How does a binder grip a patch where greasy side chains sit among charged and polar ones? This site on chloroplast translation initiation factor IF-1 from Cupressales mixes them across strands and loops, so covering one kind can mean stripping water from the other. The binder is a nanobody. All structures and binding effects here are computed, not measured in a laboratory.

Target: MNKKNYIIVEGLVTEAFPNGMFTVHLDNGEDVLTCISGKIRYKSIRILRGDRVKVELTPYDLRKGRIIFRCPPKSINGYDDDADVIF

Starting nanobody: EVQLVESGGGLVQPGRSLTLSCAASGFTFSTSTFGWYRQAPGKQRELVAAIDRVRSVTADSVKGRFTISRDNAKNSIYLQMNSLRPEDTALYYCARFEKDESGGEFDYWGQGTQVTVSS

Modelled complex:
Amino acid sequence: MNKKNYIIVEGLVTEAFPNGMFTVHLDNGEDVLTCISGKIRYKSIRILRGDRVKVELTPYDLRKGRIIFRCPPKSINGYDDDADVIF
Amino acid sequence: EVQLVESGGGLVQPGRSLTLSCAASGFTFSTSTFGWYRQAPGKQRELVAAIDRVRSVTADSVKGRFTISRDNAKNSIYLQMNSLRPEDTALYYCARFEKDESGGEFDYWGQGTQVTVSS
């Protein structure tokens, strides 16, 4: 699958909703409404308020995105996320 | 009819700044979504910033260093690039993004402007 025209931005999950949607406060200061990607769901990765995540956005609708990666804790020694989704 | 003309590229030393400009014509500017791609030789094209009518975003690869802006009165889009690094060397394209009534997604871009960051 060729991914074109996506922009990947890191942010903080600030709300989690019962319908499986999340508000992410992007590091650029914008809030976006997101769902999880199929790979996140397939790997049974739980997304919670307070998690740092990477969100893919399309320029055709910058108000919505898809969580594609749950970032590791800030201090990382020996943590390897290469087994997860890579851009 | 749609025209996007990039300018402002050049050769700069690492750590320096450049501002790229894009003059747009042939469509309604104020409601359009724009972005900046870059492409280095042998690499895939990367969308580094996008801006619509009310919000802008930058890719995490250039977070804190690049800022996209627009001036609707001048039909112009800008990319402020600070703290430039050799890996920012690329051909930079201004792009317009369009979605038709059927959900078809189209992008238009110009010829690009070269940015070279070298010691």

Numbering runs sequentially along each chain, without an antibody scheme. Each variant is made from, and compared with, the template: the best design so far.

How do S56G and T58Y, both in CDR2, affect recognition of the target?

Prediction: Recognition suffers. Gly56 keeps the backbone hydrogen bond to target Asn28, and Tyr58, like threonine, only grazes target Ile7, Ile8 and Val9. Framework Asp60 loses its backbone hydrogen bond with target Ile8, which may contribute.

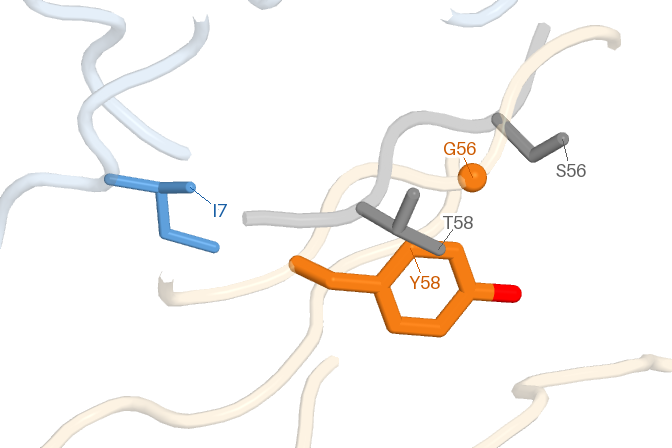
T58Y and S56G near target Ile7, with old side chains gray, new ones orange and target residues blue. The close-ups each come from a single predicted structure, whose polar contacts are dashed; the text counts only contacts that most of the models share.

Do D52I and F97I leave affinity intact?

Prediction: No, it drops sharply. In the template, CDR2 Asp52 rests against target Leu62, and CDR3 Phe97 against target Pro59 and Tyr60. The variant cannot be placed reliably, so there are no new contacts to interpret.

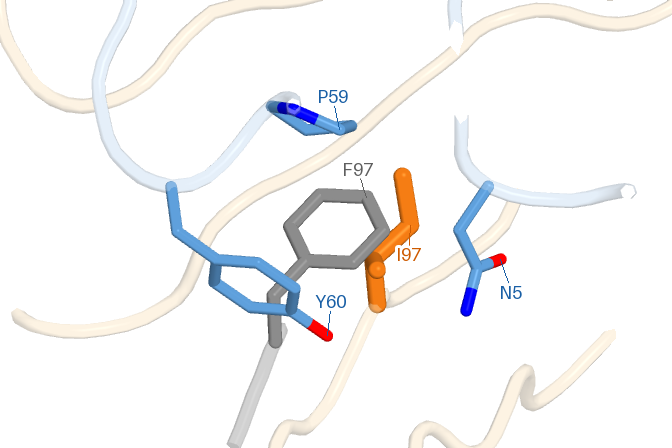
F97I beside target Asn5, Pro59 and Tyr60.

With V57L and E105F, does the binder hold on any differently?

Prediction: Yes, it loses much of its hold. CDR2 Val57 normally meets target Ile7 and Leu57, while CDR3 Glu105 lies against target Tyr60. Both swaps add bulk, but with no dependable model of the complex, crowding is only a guess.

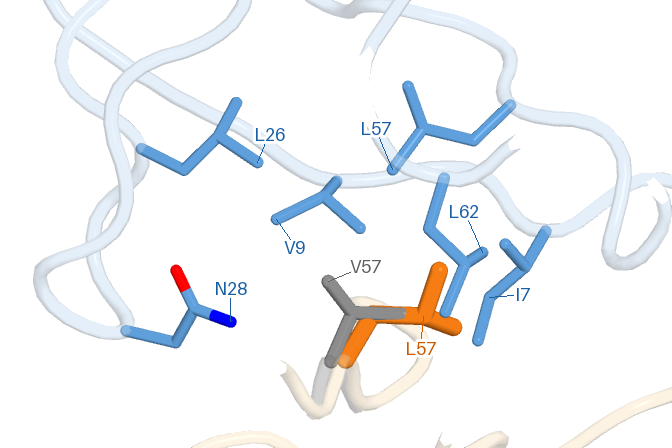
V57L, laid onto the template's pose, among target Ile7, Val9, Leu57 and Leu62.

What does A50L do to affinity?

Prediction: It raises it, and this variant becomes the template. CDR2 Ala50 reaches only target Leu62, whereas leucine spans Ile7, Pro59 and Leu62, probably filling a hydrophobic hollow. Elsewhere, binder Thr33 now meets target Pro59, Phe106 meets target Asn5, and Lys99 hydrogen-bonds to the target's Tyr60 backbone. Binder Leu47 and Glu105 release target Pro59 and Tyr60, respectively.

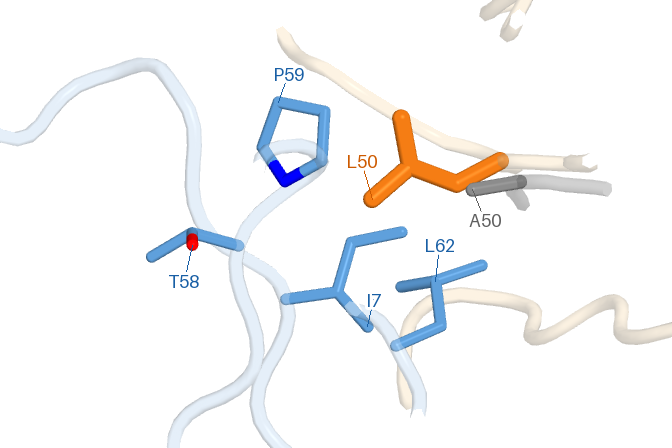
A50L among target Ile7, Pro59 and Leu62.

What is the effect of T33I and K99W on recognition?

Prediction: Recognition suffers badly. The swaps replace CDR1 Thr33, which touches target Pro59, and CDR3 Lys99, which bonds to the target's Tyr60 backbone. No trustworthy pose emerges, and neither swap can be blamed alone.

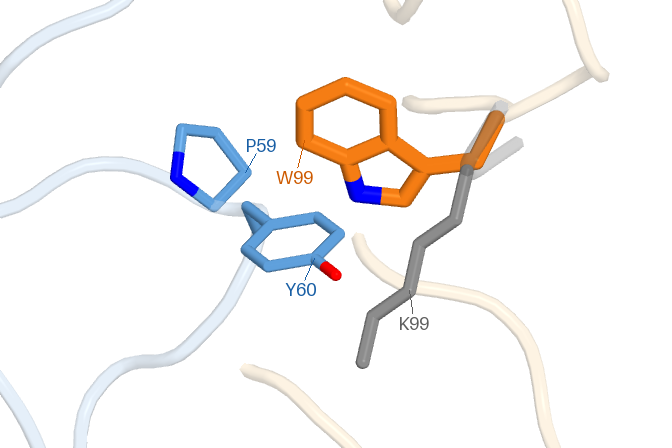
K99W beside target Pro59 and Tyr60.

Is affinity preserved with L50R and A59F?

Prediction: No, it falls steeply, and the binder's placement becomes uncertain. Arginine would bring a charge into the greasy patch that Leu50 covers, a plausible penalty. However, CDR2 Ala59, which only brushes target Ile7, also becomes much larger.

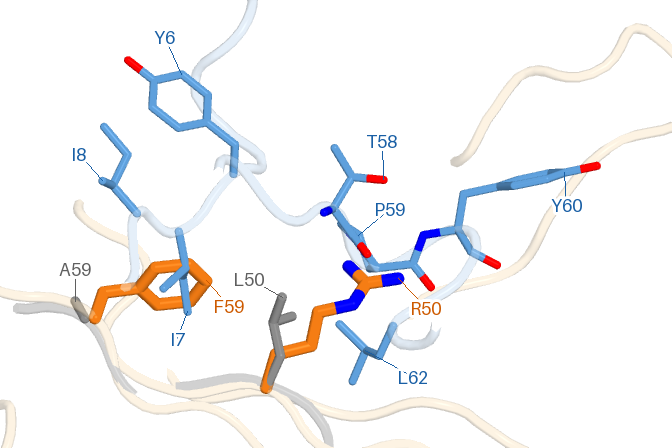
L50R and A59F, laid onto the template's pose, near target Ile7, Pro59 and Leu62.

If we swap in V54T and R55M, does the grip change?

Prediction: Yes, the binder holds on better, and both CDR2 swaps join the template. Position 54 stays peripheral, skimming target Glu30 and now Arg63. Methionine keeps arginine's packing against target Glu30, Leu62 and Arg63, but gives up the salt bridge to Glu30 and the hydrogen bond to the Asp31 backbone. Those polar links may not repay the cost of shedding water.

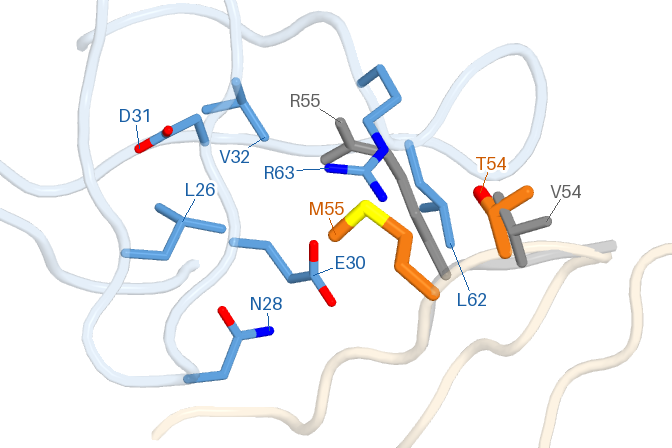
R55M and V54T near target Glu30, Asp31, Leu62 and Arg63.

What do L50A and F97H do to affinity?

Prediction: They lower it. His97 keeps phenylalanine's contacts with target Pro59 and Tyr60, but Ala50 loses target Ile7 and Pro59, presumably reopening the hollow.

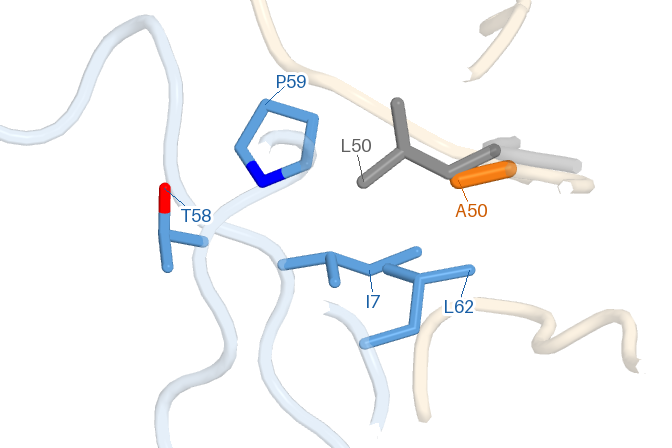
L50A among target Ile7, Pro59 and Leu62.

How does D107E, in CDR3, affect recognition?

Prediction: Recognition suffers. Aspartate has no lasting target contact, while glutamate hydrogen-bonds to target Asn5. Yet binder Leu47 and Phe106 both leave that asparagine, and Lys99 loses its bond to the target backbone, apparently a poor trade.

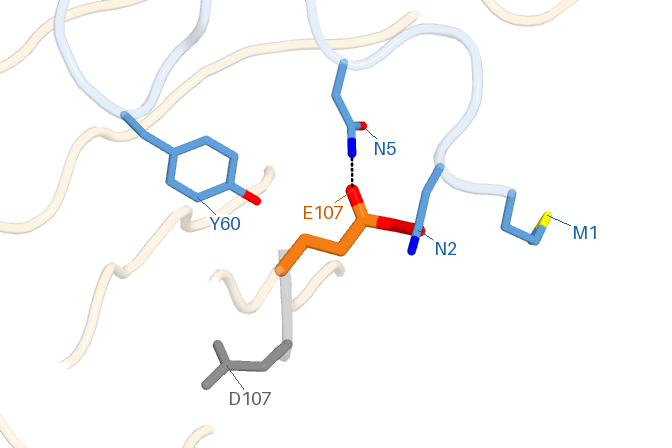
D107E near target Asn2, Asn5 and Tyr60.

Does F106I leave affinity intact?

Prediction: No, it drops. The CDR3 phenylalanine covers target Asn5 and Pro59, whereas isoleucine merely brushes Tyr60. The smaller, branched side chain seems to lack the ring's reach.

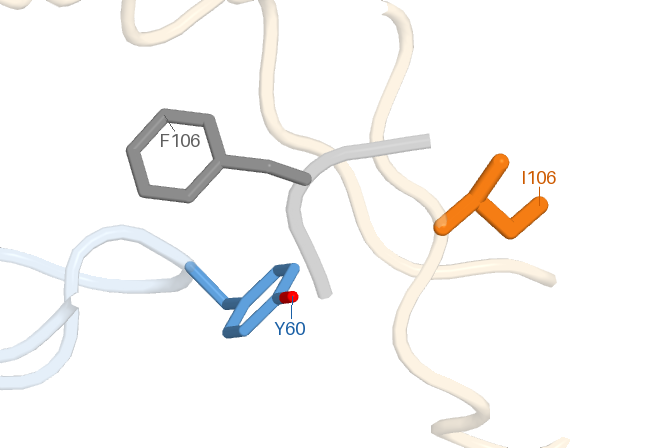
F106I near target Tyr60, with the old binder laid onto the new pose.

Does the binder hold on differently with D52Y and F97H?

Prediction: Yes, far more weakly. Tyr52 meets target Arg63 as well as Leu62, and His97 stays against target Pro59 and Tyr60. But the binder shifts: framework Tyr37 loses its hydrogen bond to target Asn5, and Leu47 leaves target Asn5 and Tyr6. These losses may outweigh the added packing.

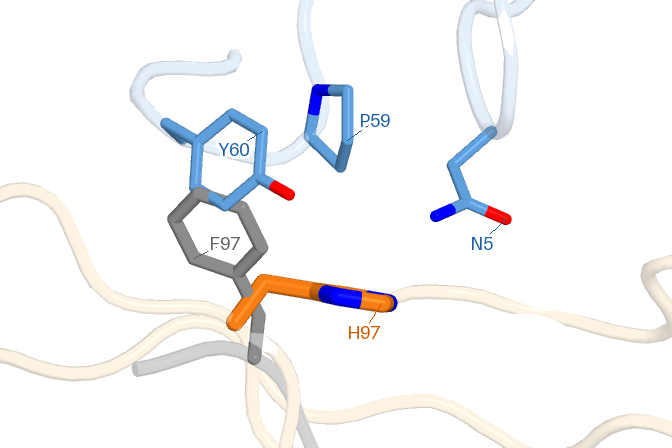
F97H beside target Asn5, Pro59 and Tyr60.

What happens to affinity with V57L and G103M?

Prediction: It falls. Binder position 57 keeps target Ile7 and Val9 but exchanges target Leu57 for Leu62. In CDR3, Gly103 grazes target Tyr60, while methionine finds no steady partner.

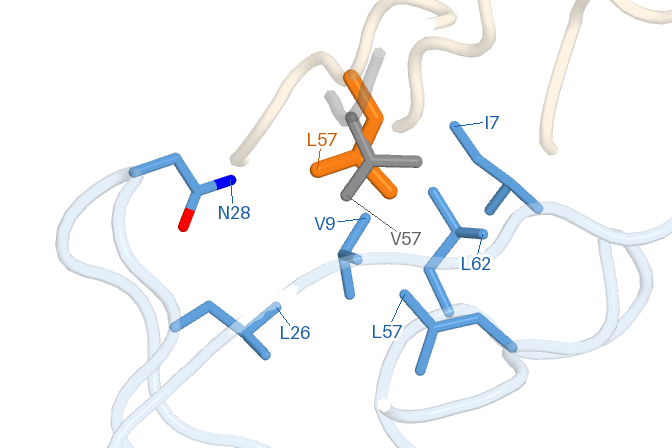
V57L among target Ile7, Val9, Leu57 and Leu62.

How well does the L50S variant recognise the target?

Prediction: Much less well. Serine keeps target Leu62 but loses Ile7 and Pro59. This lone swap supports the inference that position 50 needs nonpolar bulk.

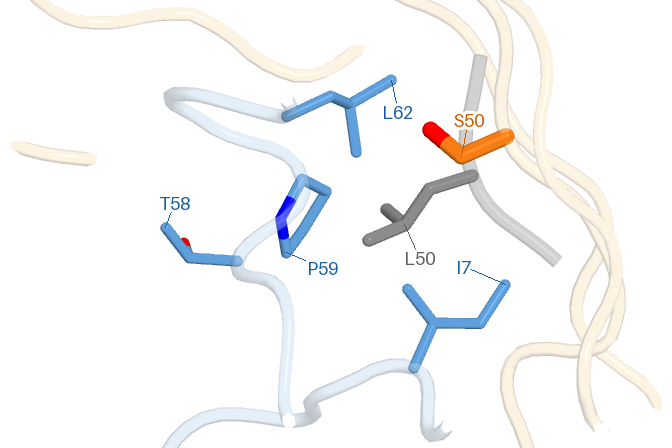
L50S among target Ile7, Pro59 and Leu62.

Does affinity survive V57I unchanged?

Prediction: No, it drops. Valine touches target Ile7, Val9 and Leu57, while the larger isoleucine retains only Ile7. Taken with the leucine variants, this suggests that shape matters more here than added greasiness.

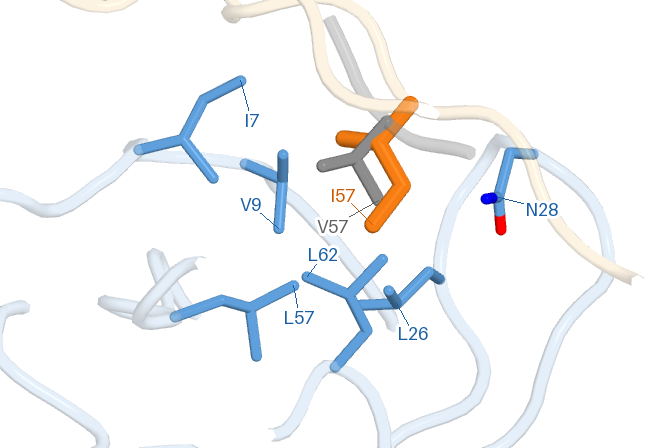
V57I among target Ile7, Val9 and Leu57.

If we combine L50A and F106I, does the hold change?

Prediction: Yes, it loosens. Ala50 retains only target Leu62, and Ile106 gives up target Asn5 and Pro59. Binder Leu47 picks up target Pro59, apparently without making up the difference.

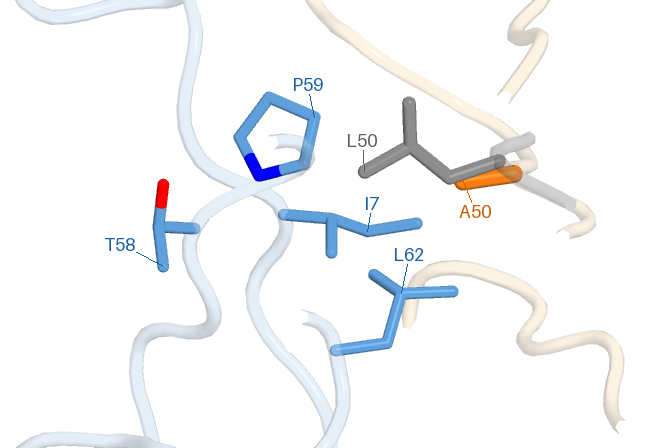
L50A beside target Ile7, Pro59 and Leu62.

What does F97M do to affinity?

Prediction: It lowers it greatly. Methionine touches target Pro59 and Tyr60 just as phenylalanine does, so the contacts do not explain the loss. A rigid, flat ring may suit those two cyclic side chains better than a flexible chain does.

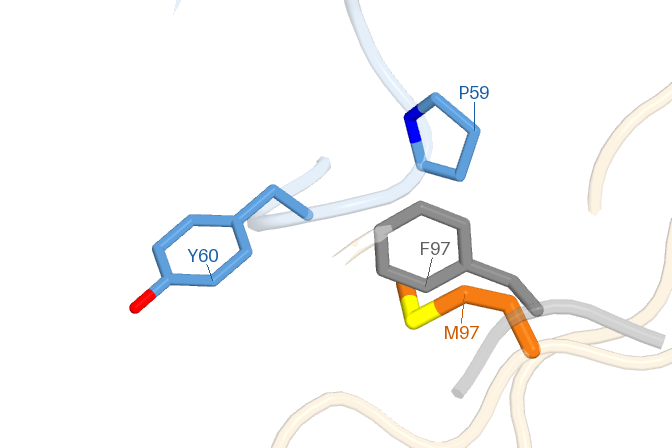
F97M beside target Pro59 and Tyr60.

How do S32A and S56G affect recognition?

Prediction: Recognition improves, and both swaps enter the template. CDR1 position 32 has no steady target contact either way, and position 56 keeps its backbone bond to target Asn28. Binder Thr54 gains a hydrogen bond to target Arg63, though Asp52 nears the like charge of target Asp61. Altered loop conformation may help, but the contacts leave the cause open.

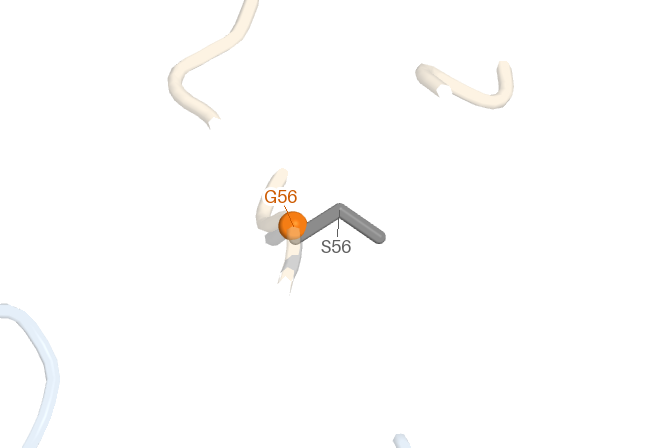
S56G, with no target residue close enough to be drawn.

Does D107E leave affinity intact on this template?

Prediction: No, it drops. Unlike the unengaged aspartate, glutamate hydrogen-bonds to target Tyr60, but binder Lys99 stops packing there and Phe106 leaves target Asn5. Again, a new bond seems to cost useful packing.

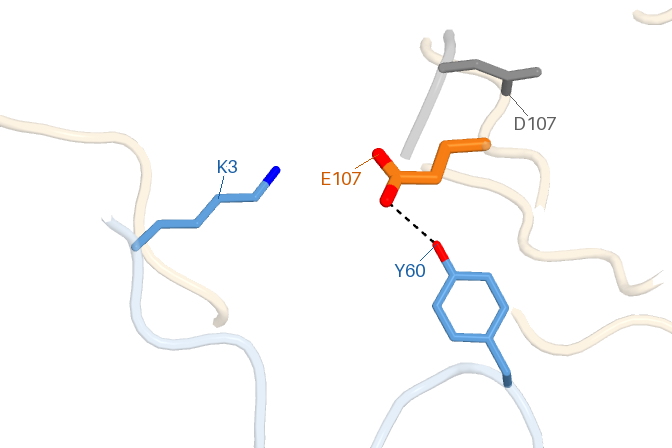
D107E near target Lys3 and Tyr60.

The best design carries S32A, A50L, V54T, R55M and S56G. It is predicted to bind far better than the start, with moderate confidence in the modelled interface.

Final nanobody: EVQLVESGGGLVQPGRSLTLSCAASGFTFSTATFGWYRQAPGKQRELVALIDRTMGVTADSVKGRFTISRDNAKNSIYLQMNSLRPEDTALYYCARFEKDESGGEFDYWGQGTQVTVSS

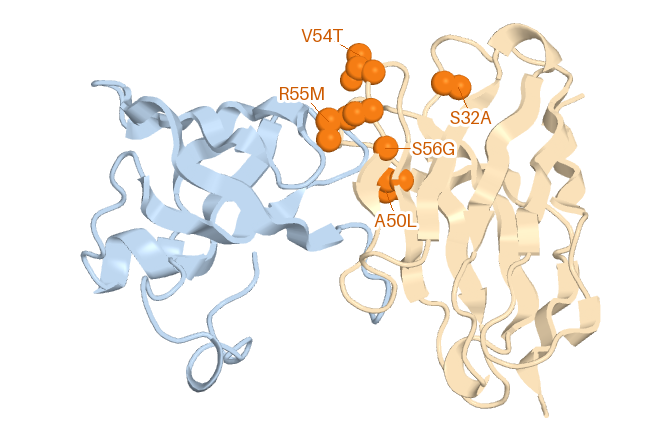
The final complex, with the target pale blue, the binder pale orange and side chains that differ from the start as orange spheres.

For this target, the predictions favor closely fitted nonpolar packing: binder Leu50 across target Ile7, Pro59 and Leu62, compact Val57 against target Ile7 and Leu57, and phenylalanines at 97 and 106 around target Pro59. Hydrogen bonds from binder Tyr37, Thr54, Gly56 and Lys99 accompany this core. Uncharged Met55 with Thr54, and Gly56 with Ala32, are supported only as pairs. The predictions argue against small or polar residues at 50, extra bulk at 57, replacing either phenylalanine, and lengthening Asp107 to gain a hydrogen bond at the expense of packing.